# Nanobody design review: a RicA family target

The target is a RicA family protein of the RicAFT regulatory complex, from Paenibacillaceae.

Target sequence: MIVREDILAKAKELAALMSTSSEIEFYKRAEKQIEGNSNVQTLINAIKKKQKEIVAFETFNNKKMVEKIEGEIQALQDELDAIPIVQEFQQSQSDINYLLQLVMSVVRDTVSEKIELEKD

Starting nanobody (VHH, 119 residues): QVQLAETGGGLVQPGGARTLSCAASESLSSFPLVGWYRQAPGKPRELVAEIDLNGNTKYGDSLKGRFTISRDNAANTVNLQMNNLAPEDTALYYCNALRQLTFVNLHYWGQGTQVTVSS

A model of the two together, with the target as the first chain:
């Protein structure tokens, strides 16, 4: 007889297998390249600085300054997003999320098919 | 460039309903958190609703019973169903998507769609 704990243990085994996937290995490599790229780090630090600056203006409802700083943040994010290793990292995040969705759909569909077959 | 496009705004009578939709230039699966914010004249921008990749939702105070956020993966949209609208719901409604690097959160905003509730 299989209990809930047995099913959860299998789910953890699946998660462990997925964590060794090529998608996760690519993500780890891209993340390391981002950490080592001084141009990327300069952009990130500029974004963080502006994110801190905008908080005071939001608190005092200064819409003009909030819009100005948000525009500056958006421009910096556009620069960041144009860098190839950042694009690779972002693609790896999408690939991981897609893999998760695919796995969940297979599980859901398999259970649904099993339920329908047992009704017959 | 991440581009977010809001649709569905317009004029609504009190008590009415409206669905806002946000389409993204990239797969929404690349954003751990997507949502809706609003800004009324003279007020700060405030959270309306957000939804994560697992379908967990969070709503602004007093909005949960009237507003429902959902994700449509097939259409690559995040939608906001608004019911029982009142004049205080008049605001510019913004789509927002969160992307995370391990050391910074990046927020991407749409240009907004106006919802006006008036008698």
């Amino acid at each position: 007889m299989i209990v809930r704990e047995d099913i959860l243990a299998k789910a953890k085994e699946l998660a462990a297998l997925m964590s060794t996937s090529s998608e996760i290995e690519f993500y780890k490599r891209a993340e390391k390249q981002i950490e080592g790229n001084s141009n990327v780090q300069t952009l990130i630090n500029a974004i963080k600085k502006k994110q801190k600056e905008i908080v005071a203006f939001e608190t005092f409802n200064n819409k003009k300054m909030v819009e100005k700083i948000e525009g500056e943040i958006q421009a910096l994010q556009d620069e960041l997003d144009a860098i190839p290793i950042v694009q690779e990292f972002q693609q790896s995040q999408s690939d991981i999320n897609y893999l998760l969705q695919l796995v969940m759909s297979v599980v859901r569909d398999t259970v649904s098919e099993k339920i329908e077959l047992e009704k017959d | 460039q991440v581009q977010l496009a809001e649709t569905g705004g317009g004029l609504v009578q009190p008590g009415g309903a409206r669905t806002l939709s946000c389409a993204a230039s990239e797969s929404l699966s690349s954003f751990p958190l997507v949502g809706w914010y609003r800004q009324a004249p003279g007020k700060p921008r405030e959270l309306v609703a957000e939804i994560d990749l697992n379908g967990n939702t969070k709503y602004g105070d007093s909005l949960k019973g009237r507003f429902t956020i959902s994700r449509d993966n097939a259409a690559n949209t995040v939608n906001l169903q608004m019911n029982n609208l009142a004049p205080e719901d008049t605001a510019l409604y913004y789509c927002n998507a969160l992307r995370q690097l391990t050391f910074v959160n990046l927020h991407y905003w749409g240009q907004g769609t106006q919802v006006t509730v008036s008698s």

The site is almost entirely helical. The binder's CDR3 lies across a hydrophobic patch formed by target I44, I47, L80 and F89, and reaches polar target residues including Q77, D81 and Q90. CDR1 and CDR2 meet the target around S94 and N97.

All structures here are predicted, and all verdicts on binding are computed from them rather than measured. Numbering runs sequentially along each chain and follows no antibody scheme. Each variant is compared with the baseline, the best design up to that point.

## Variant 1: S29T and L106Y

Swapping in S29T (CDR1) and L106Y (CDR3) gives a poorer predicted binder. T29 adds hydrogen bonds to target S94 and packs against target Y98. Y106 gains a hydrogen bond to target D81 but gives up leucine's contact with target I47, while binder Y108 stops packing on target Q77. The new polar contacts may not repay the disturbed CDR3 packing. The starting design remains the baseline.

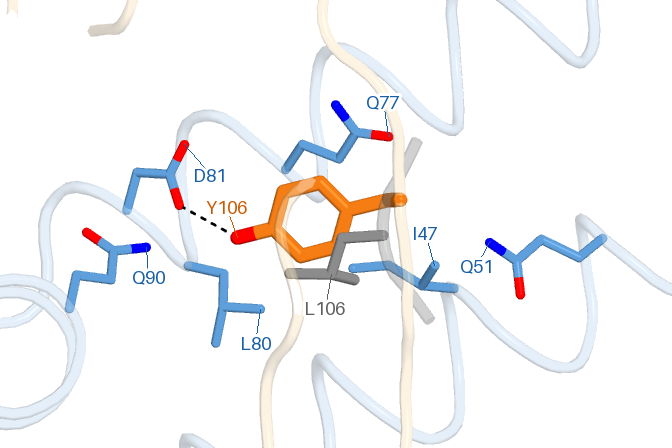
L106Y near target I47, Q77, L80 and D81, with the old side chain gray, the new one orange and target residues blue. Throughout, dashed lines are the polar contacts of just the one model drawn; the text goes by what most predictions agree on, which may be fewer bonds.

## Variant 2: L101S and Y108S

With L101S and Y108S, both in CDR3, predicted affinity falls sharply. In the baseline, L101 rests against target I44, L80 and F89, and Y108 against target Q77 and D81. The variant cannot be placed reliably, so its contacts are unknown, but serine is probably too small to fill either space.

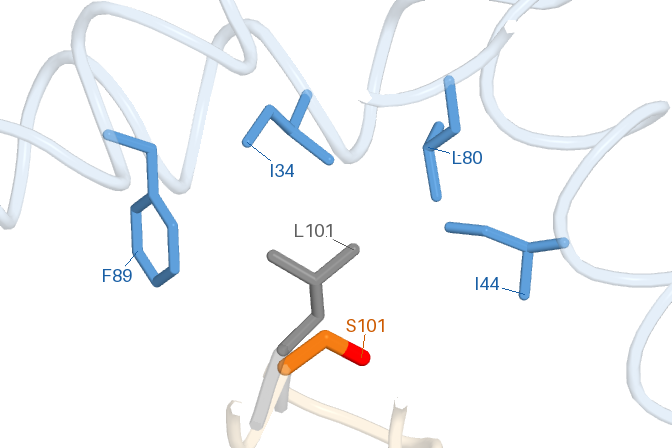
L101S laid onto the baseline's pose, beside target I34, I44, L80 and F89.

## Variant 3: S29N and T102L

S29N in CDR1 and T102L in CDR3 are together predicted to boost binding. N29 keeps the backbone hydrogen bond to target N97, packs against target S94 and adds a hydrogen bond to target Q101. Where threonine only grazes the surface, L102 settles against target I34, and neighboring L101 extends to target I34 and V86.

Broader hydrophobic packing and asparagine's longer reach plausibly outweigh the loss of backbone hydrogen bonds to target Q93 and K48. Both swaps enter the baseline.

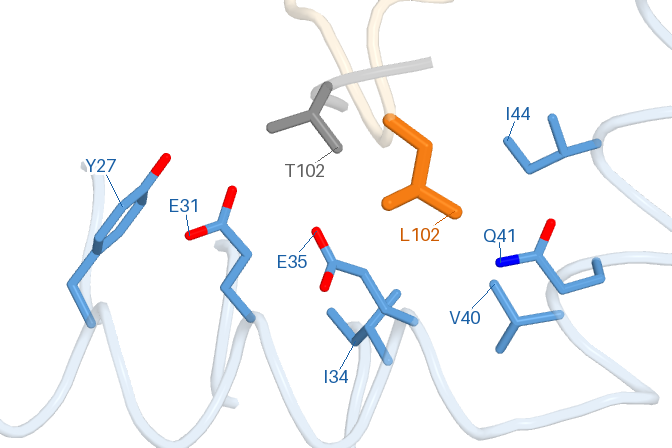
T102L among target E31, I34, E35 and I44.

## Variant 4: S27P and L101K

Combining S27P in CDR1 with L101K in CDR3 is expected to hurt badly. No dependable pose emerges. Baseline S27 only brushes target S94, whereas L101 nestles among target I34, I44, L80, V86 and F89. Burying a charge there is the likelier problem, though proline could also distort CDR1.

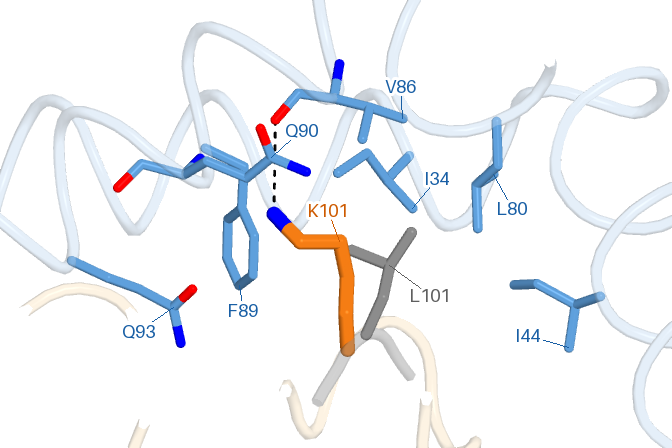
L101K with target I34, I44, L80, V86 and F89.

## Variant 5: N29S and L102I

The variant carrying N29S in CDR1 and L102I in CDR3 underperforms in silico. Returning to serine removes the hydrogen bond to target Q101 and the packing on target S94. I102 touches target E31 and F89 as well as I34, but binder L101 loses target I34. The backbone bonds to target Q93 and K48 return, apparently without making up the difference.

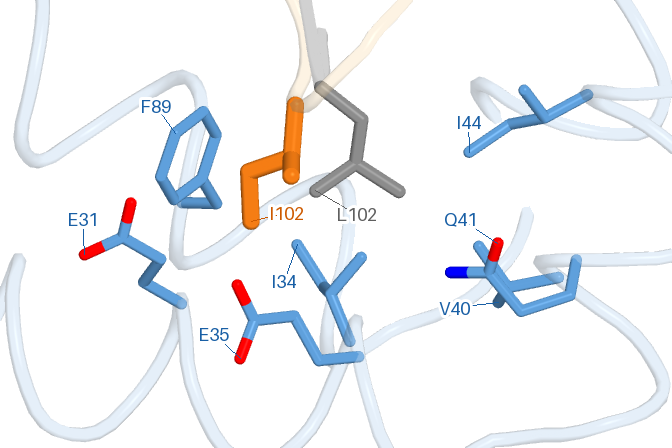
L102I beside target E31, I34 and F89.

## Variant 6: V104E and Y108W

The CDR3 swaps V104E and Y108W make a much poorer predicted binder. E104 retains valine's packing on target I44 and K48 and adds a salt bridge to that lysine. W108 stays on target Q77 but loses tyrosine's packing and hydrogen bond with target D81, and binder L106 comes away from target Q77 and L80. The larger ring may fit badly, or a carboxylate beside target I44 may cost more than the salt bridge returns.

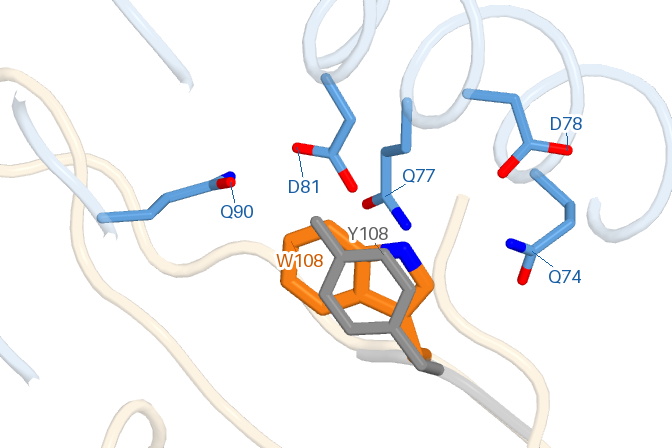
Y108W near target Q74, Q77, D78 and D81.

## Variant 7: S30F and R99Q

Predicted affinity falls steeply with S30F in CDR1 and R99Q in CDR3. F30 turns a marginal contact into packing on target Q90, Q91 and S94. Q99, shorter than arginine and uncharged, loses the salt bridge to target D81 and the hydrogen bond to target Q90. Binder L101 also slips off target I34 and V86. The added aromatic surface seems a poor exchange for these losses.

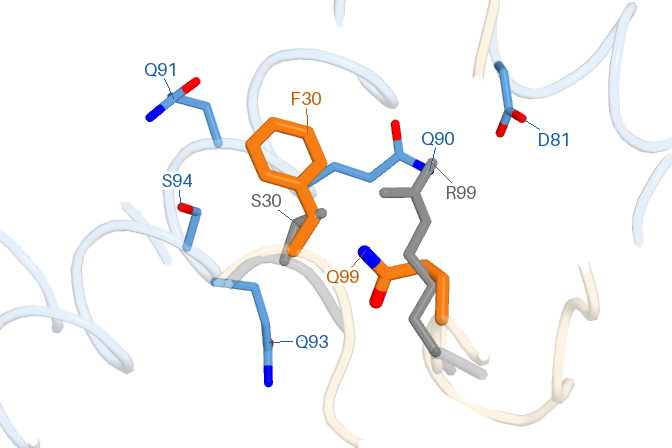
R99Q and S30F with target D81, Q90, Q91 and S94.

## Variant 8: L102M and Y108E

L102M and Y108E, both in CDR3, are predicted to diminish binding greatly. The modelled complex is too uncertain to show what replaces L102's contact with target I34 or Y108's with target Q77 and D81. Methionine is still hydrophobic, so suspicion falls more on glutamate, which removes the ring and could repel target D81.

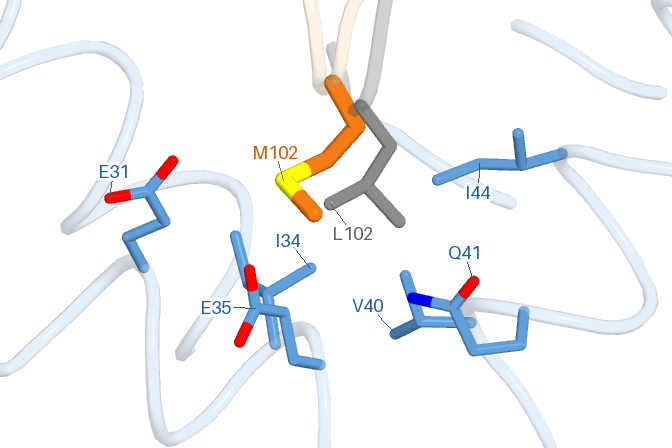
L102M alongside target E31, I34, E35 and I44.

## Variant 9: S30H and R99G

Pairing S30H in CDR1 with R99G in CDR3 is expected to hurt. H30 packs on target S94, which serine only skims, but G99 keeps none of arginine's contacts with target D81 and Q90. The penalty is smaller than in variant 7, perhaps because binder L101 keeps its packing and binder Q100 regains a backbone bond to target Q93.

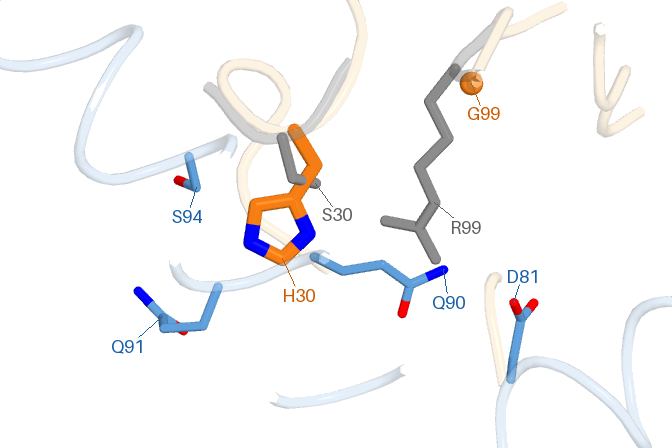
S30H and R99G near target D81, Q90 and S94.

## Variant 10: Q100G and L102F

With Q100G and L102F in CDR3, the nanobody is a poorer predicted binder. Binder position 100 makes little contact either way. F102 spreads beyond target I34 to E31, E35 and I44, while binder L101 loses target I34. The ring may crowd its neighbor, or glycine may loosen the loop; the contacts do not settle which.

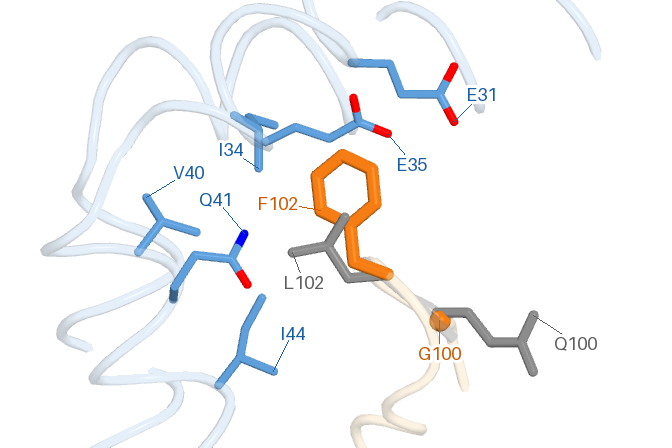
L102F and Q100G with target E31, I34, E35 and I44.

## Variant 11: N29D and L53Q

N29D in CDR1 plus L53Q in CDR2 is predicted to diminish binding. Although similar in shape to asparagine, D29 holds none of its contacts with target S94, N97 and Q101. Aspartate's charge, or its lack of a side-chain hydrogen bond donor, may be responsible. Q53 trades packing on target N97 for a hydrogen bond and loses the backbone bond to target Q101. Binder R99's salt bridge also disappears.

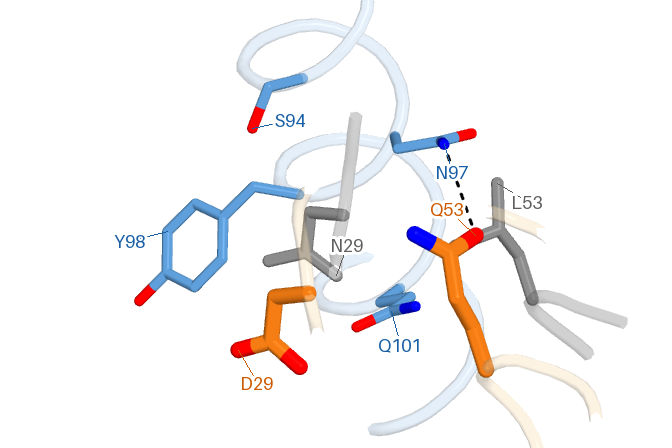
N29D and L53Q beside target S94, N97, Y98 and Q101.

## Variant 12: Q100W and V104D

After the CDR3 swaps Q100W and V104D, the design underperforms severely in silico. There is no trustworthy pose to inspect. Baseline V104 packs against target I44 and K48, and a short, charged aspartate probably suits that role poorly. Tryptophan could also be too bulky where Q100 merely grazes target F89 and Q93.

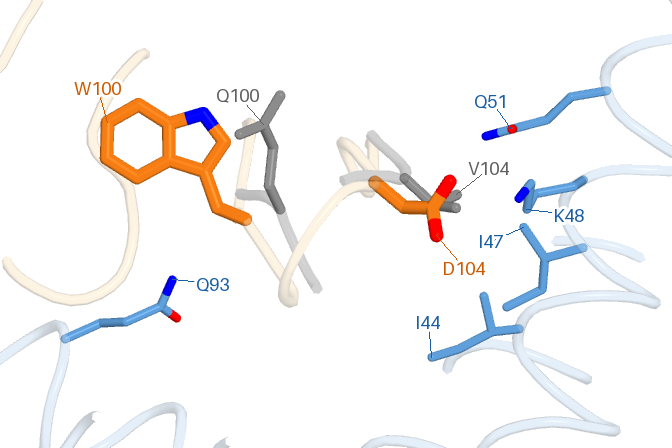
V104D and Q100W with target I44, I47, K48 and Q93.

## Variant 13: L53I and R99Y

L53I in CDR2 and R99Y in CDR3 yield a poorer predicted binder. I53 still packs on target N97 but lacks the backbone bond to target Q101. Y99 lies against target F89, Q90 and Q93, hydrogen bonding to the last, yet cannot form arginine's salt bridge with target D81. Alongside variants 7 and 9, this suggests that the charge matters.

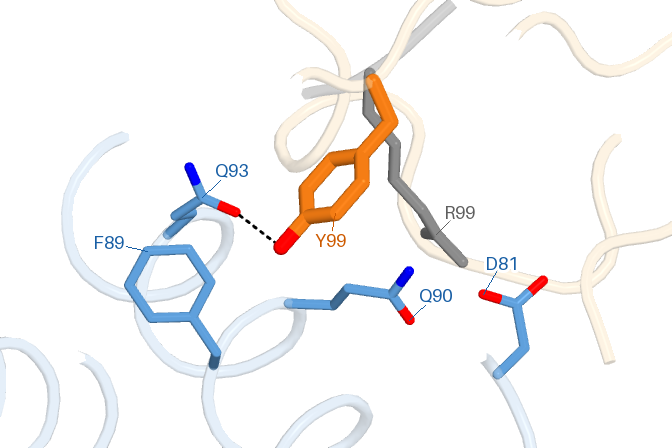
R99Y among target D81, F89, Q90 and Q93.

## Variant 14: L53I and L101Y

When L53I in CDR2 accompanies L101Y in CDR3, predicted affinity falls a long way. This time I53 preserves leucine's contacts. Y101 keeps target L80, V86 and F89 but leaves I34 and I44, instead packing and hydrogen bonding with target Q90. The hydrophobic patch appears to suit leucine better than a long ring with a polar tip.

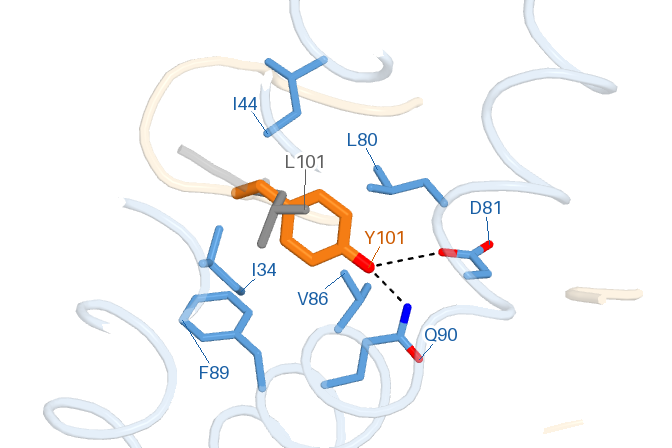
L101Y with target I34, I44, L80, V86, F89 and Q90.

## Variant 15: N54F and N105P

With N54F in CDR2 and N105P in CDR3, predicted affinity rises. N54 has no stable contact, whereas F54 reaches target L100 and M104, a separate hydrophobic surface well suited to an aromatic ring. P105 keeps the backbone hydrogen bond to target Q51 and may stiffen the loop in its bound shape. Either swap could supply the gain, which comes despite binder L106 losing target L80. Both join the baseline.

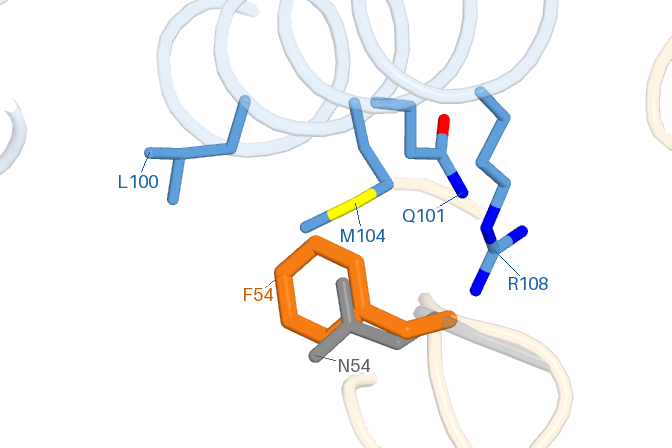
N54F near target L100, Q101, M104 and R108.

## Variant 16: Q100P and F103D

Q100P and F103D in CDR3 leave predicted binding essentially unchanged. Neither F103 nor D103 engages the target steadily, which may explain why so different a side chain is tolerated. P100 gains a backbone bond to target Q93, perhaps offsetting R99's lost hydrogen bond to target Q90 and L101's lost packing on target I34 and V86. Neither swap is carried forward.

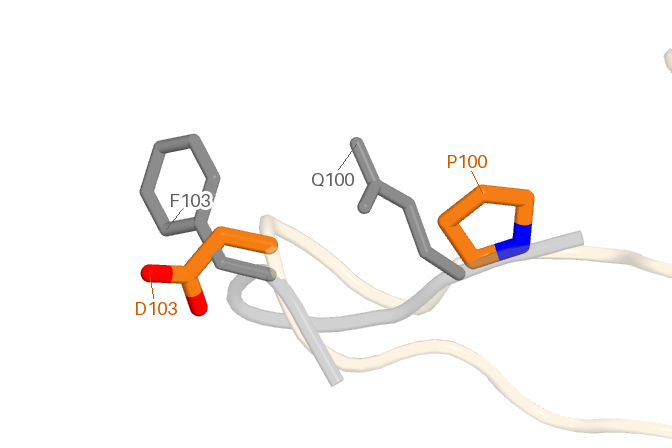
Q100P and F103D, with no target residue close enough to draw.

## Variant 17: L102T and Y108Q

The CDR3 pair L102T and Y108Q is expected to hurt substantially. T102 gives up leucine's packing on target I34 and E35. Q108 hydrogen bonds to target Q74 in place of tyrosine's contacts with target Q77 and D81. Binder N29, L101 and V104 lose packing too, suggesting that the interface loosens well beyond the swapped positions.

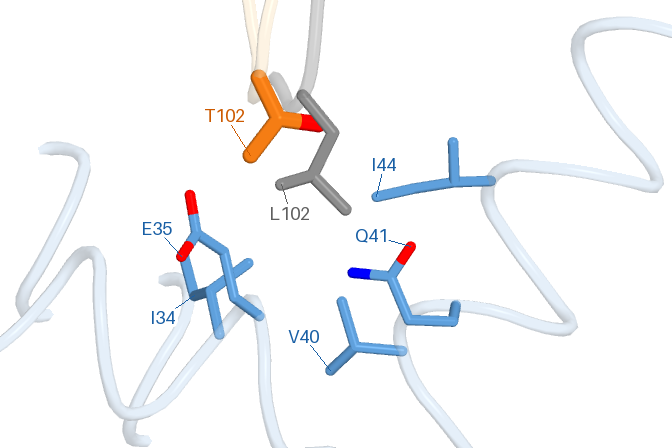
L102T beside target I34, E35 and I44.

## Variant 18: L106Q and Y108I

L106Q with Y108I, both in CDR3, produces a far poorer predicted binder. Q106 stays against target Q77 but loses the hydrophobic contact with target I47. I108 hardly reaches the target and has no hydroxyl to offer target D81. Binder R99 and L101 also shed contacts, so this end of the loop may help seat the rest.

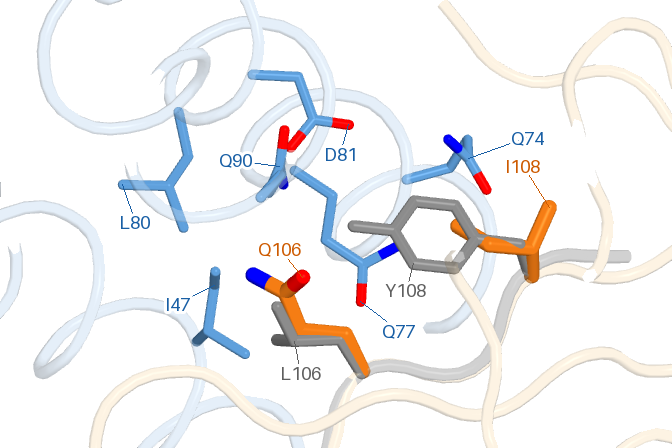
L106Q and Y108I with target I47, Q74, Q77 and D81.

## Variant 19: V104Y and L106H

Introducing V104Y and L106H into CDR3 is predicted to diminish binding sharply. Y104 keeps target I44 and exchanges target K48 for I47, which H106 no longer touches. Both new residues hydrogen bond to target Q77, but bonds to target Q51, D78 and Q90 vanish elsewhere. The rings probably shift a loop that fits better with aliphatic side chains. The baseline stands.

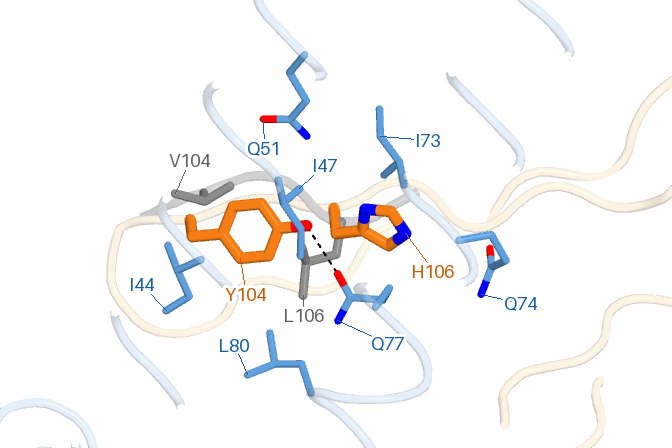
V104Y and L106H near target I44, I47, Q51 and Q77.

## The design with S29N, N54F, T102L and N105P

The best design overall is variant 15, which carries S29N, N54F, T102L and N105P. It far outperforms the starting nanobody in silico, and its interface is predicted with confidence.

Final sequence: QVQLAETGGGLVQPGGARTLSCAASESLNSFPLVGWYRQAPGKPRELVAEIDLFGNTKYGDSLKGRFTISRDNAANTVNLQMNNLAPEDTALYYCNALRQLLFVPLHYWGQGTQVTVSS

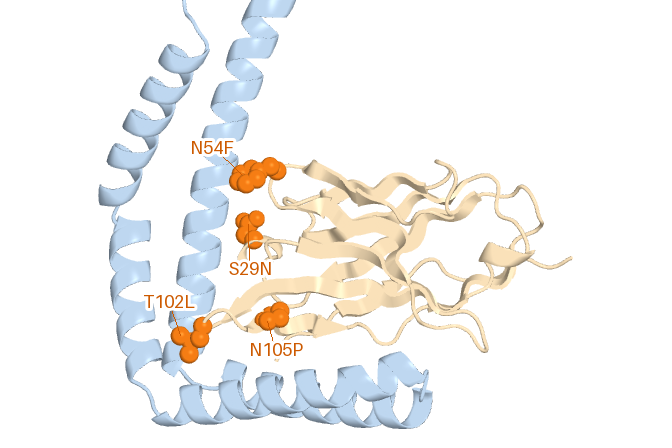
The whole final complex, with the target pale blue, the binder pale orange and side chains that differ from the start as orange spheres.

## What this target wants from a binder

Because the swaps come in pairs, preferences at single positions are inferences. The predictions favor an aliphatic CDR3 core: L101 among target I34, I44, L80, V86 and F89, supported by L102 on target I34 and E35, V104 on target I44 and K48, and L106 on target I47 and Q77.

Beside that core, they favor arginine at binder position 99 and tyrosine at 108, which engage target D81 through a salt bridge and a hydrogen bond, respectively. Every variant that replaces L101 or Y108 is a much poorer predicted binder. Backbone bonds from P105 and H107 to target Q51 and Q77 complete the loop's modelled fit, while framework Q1 and R45, never varied, meet target D78 and E70.

In the other loops, the favored pattern is a neutral amide at binder position 29, leucine at 53 against target N97, and a hydrophobic ring at 54 over target L100 and M104. Binder positions 100 and 103 seem to offer some freedom, at least for proline and aspartate together.

The predictions argue against small, charged or bulky polar residues at binder position 101, acids or large rings at 104, polar residues at 106, and any loss of R99 or Y108. New contacts tend not to help when they come at the expense of the existing CDR3 fit.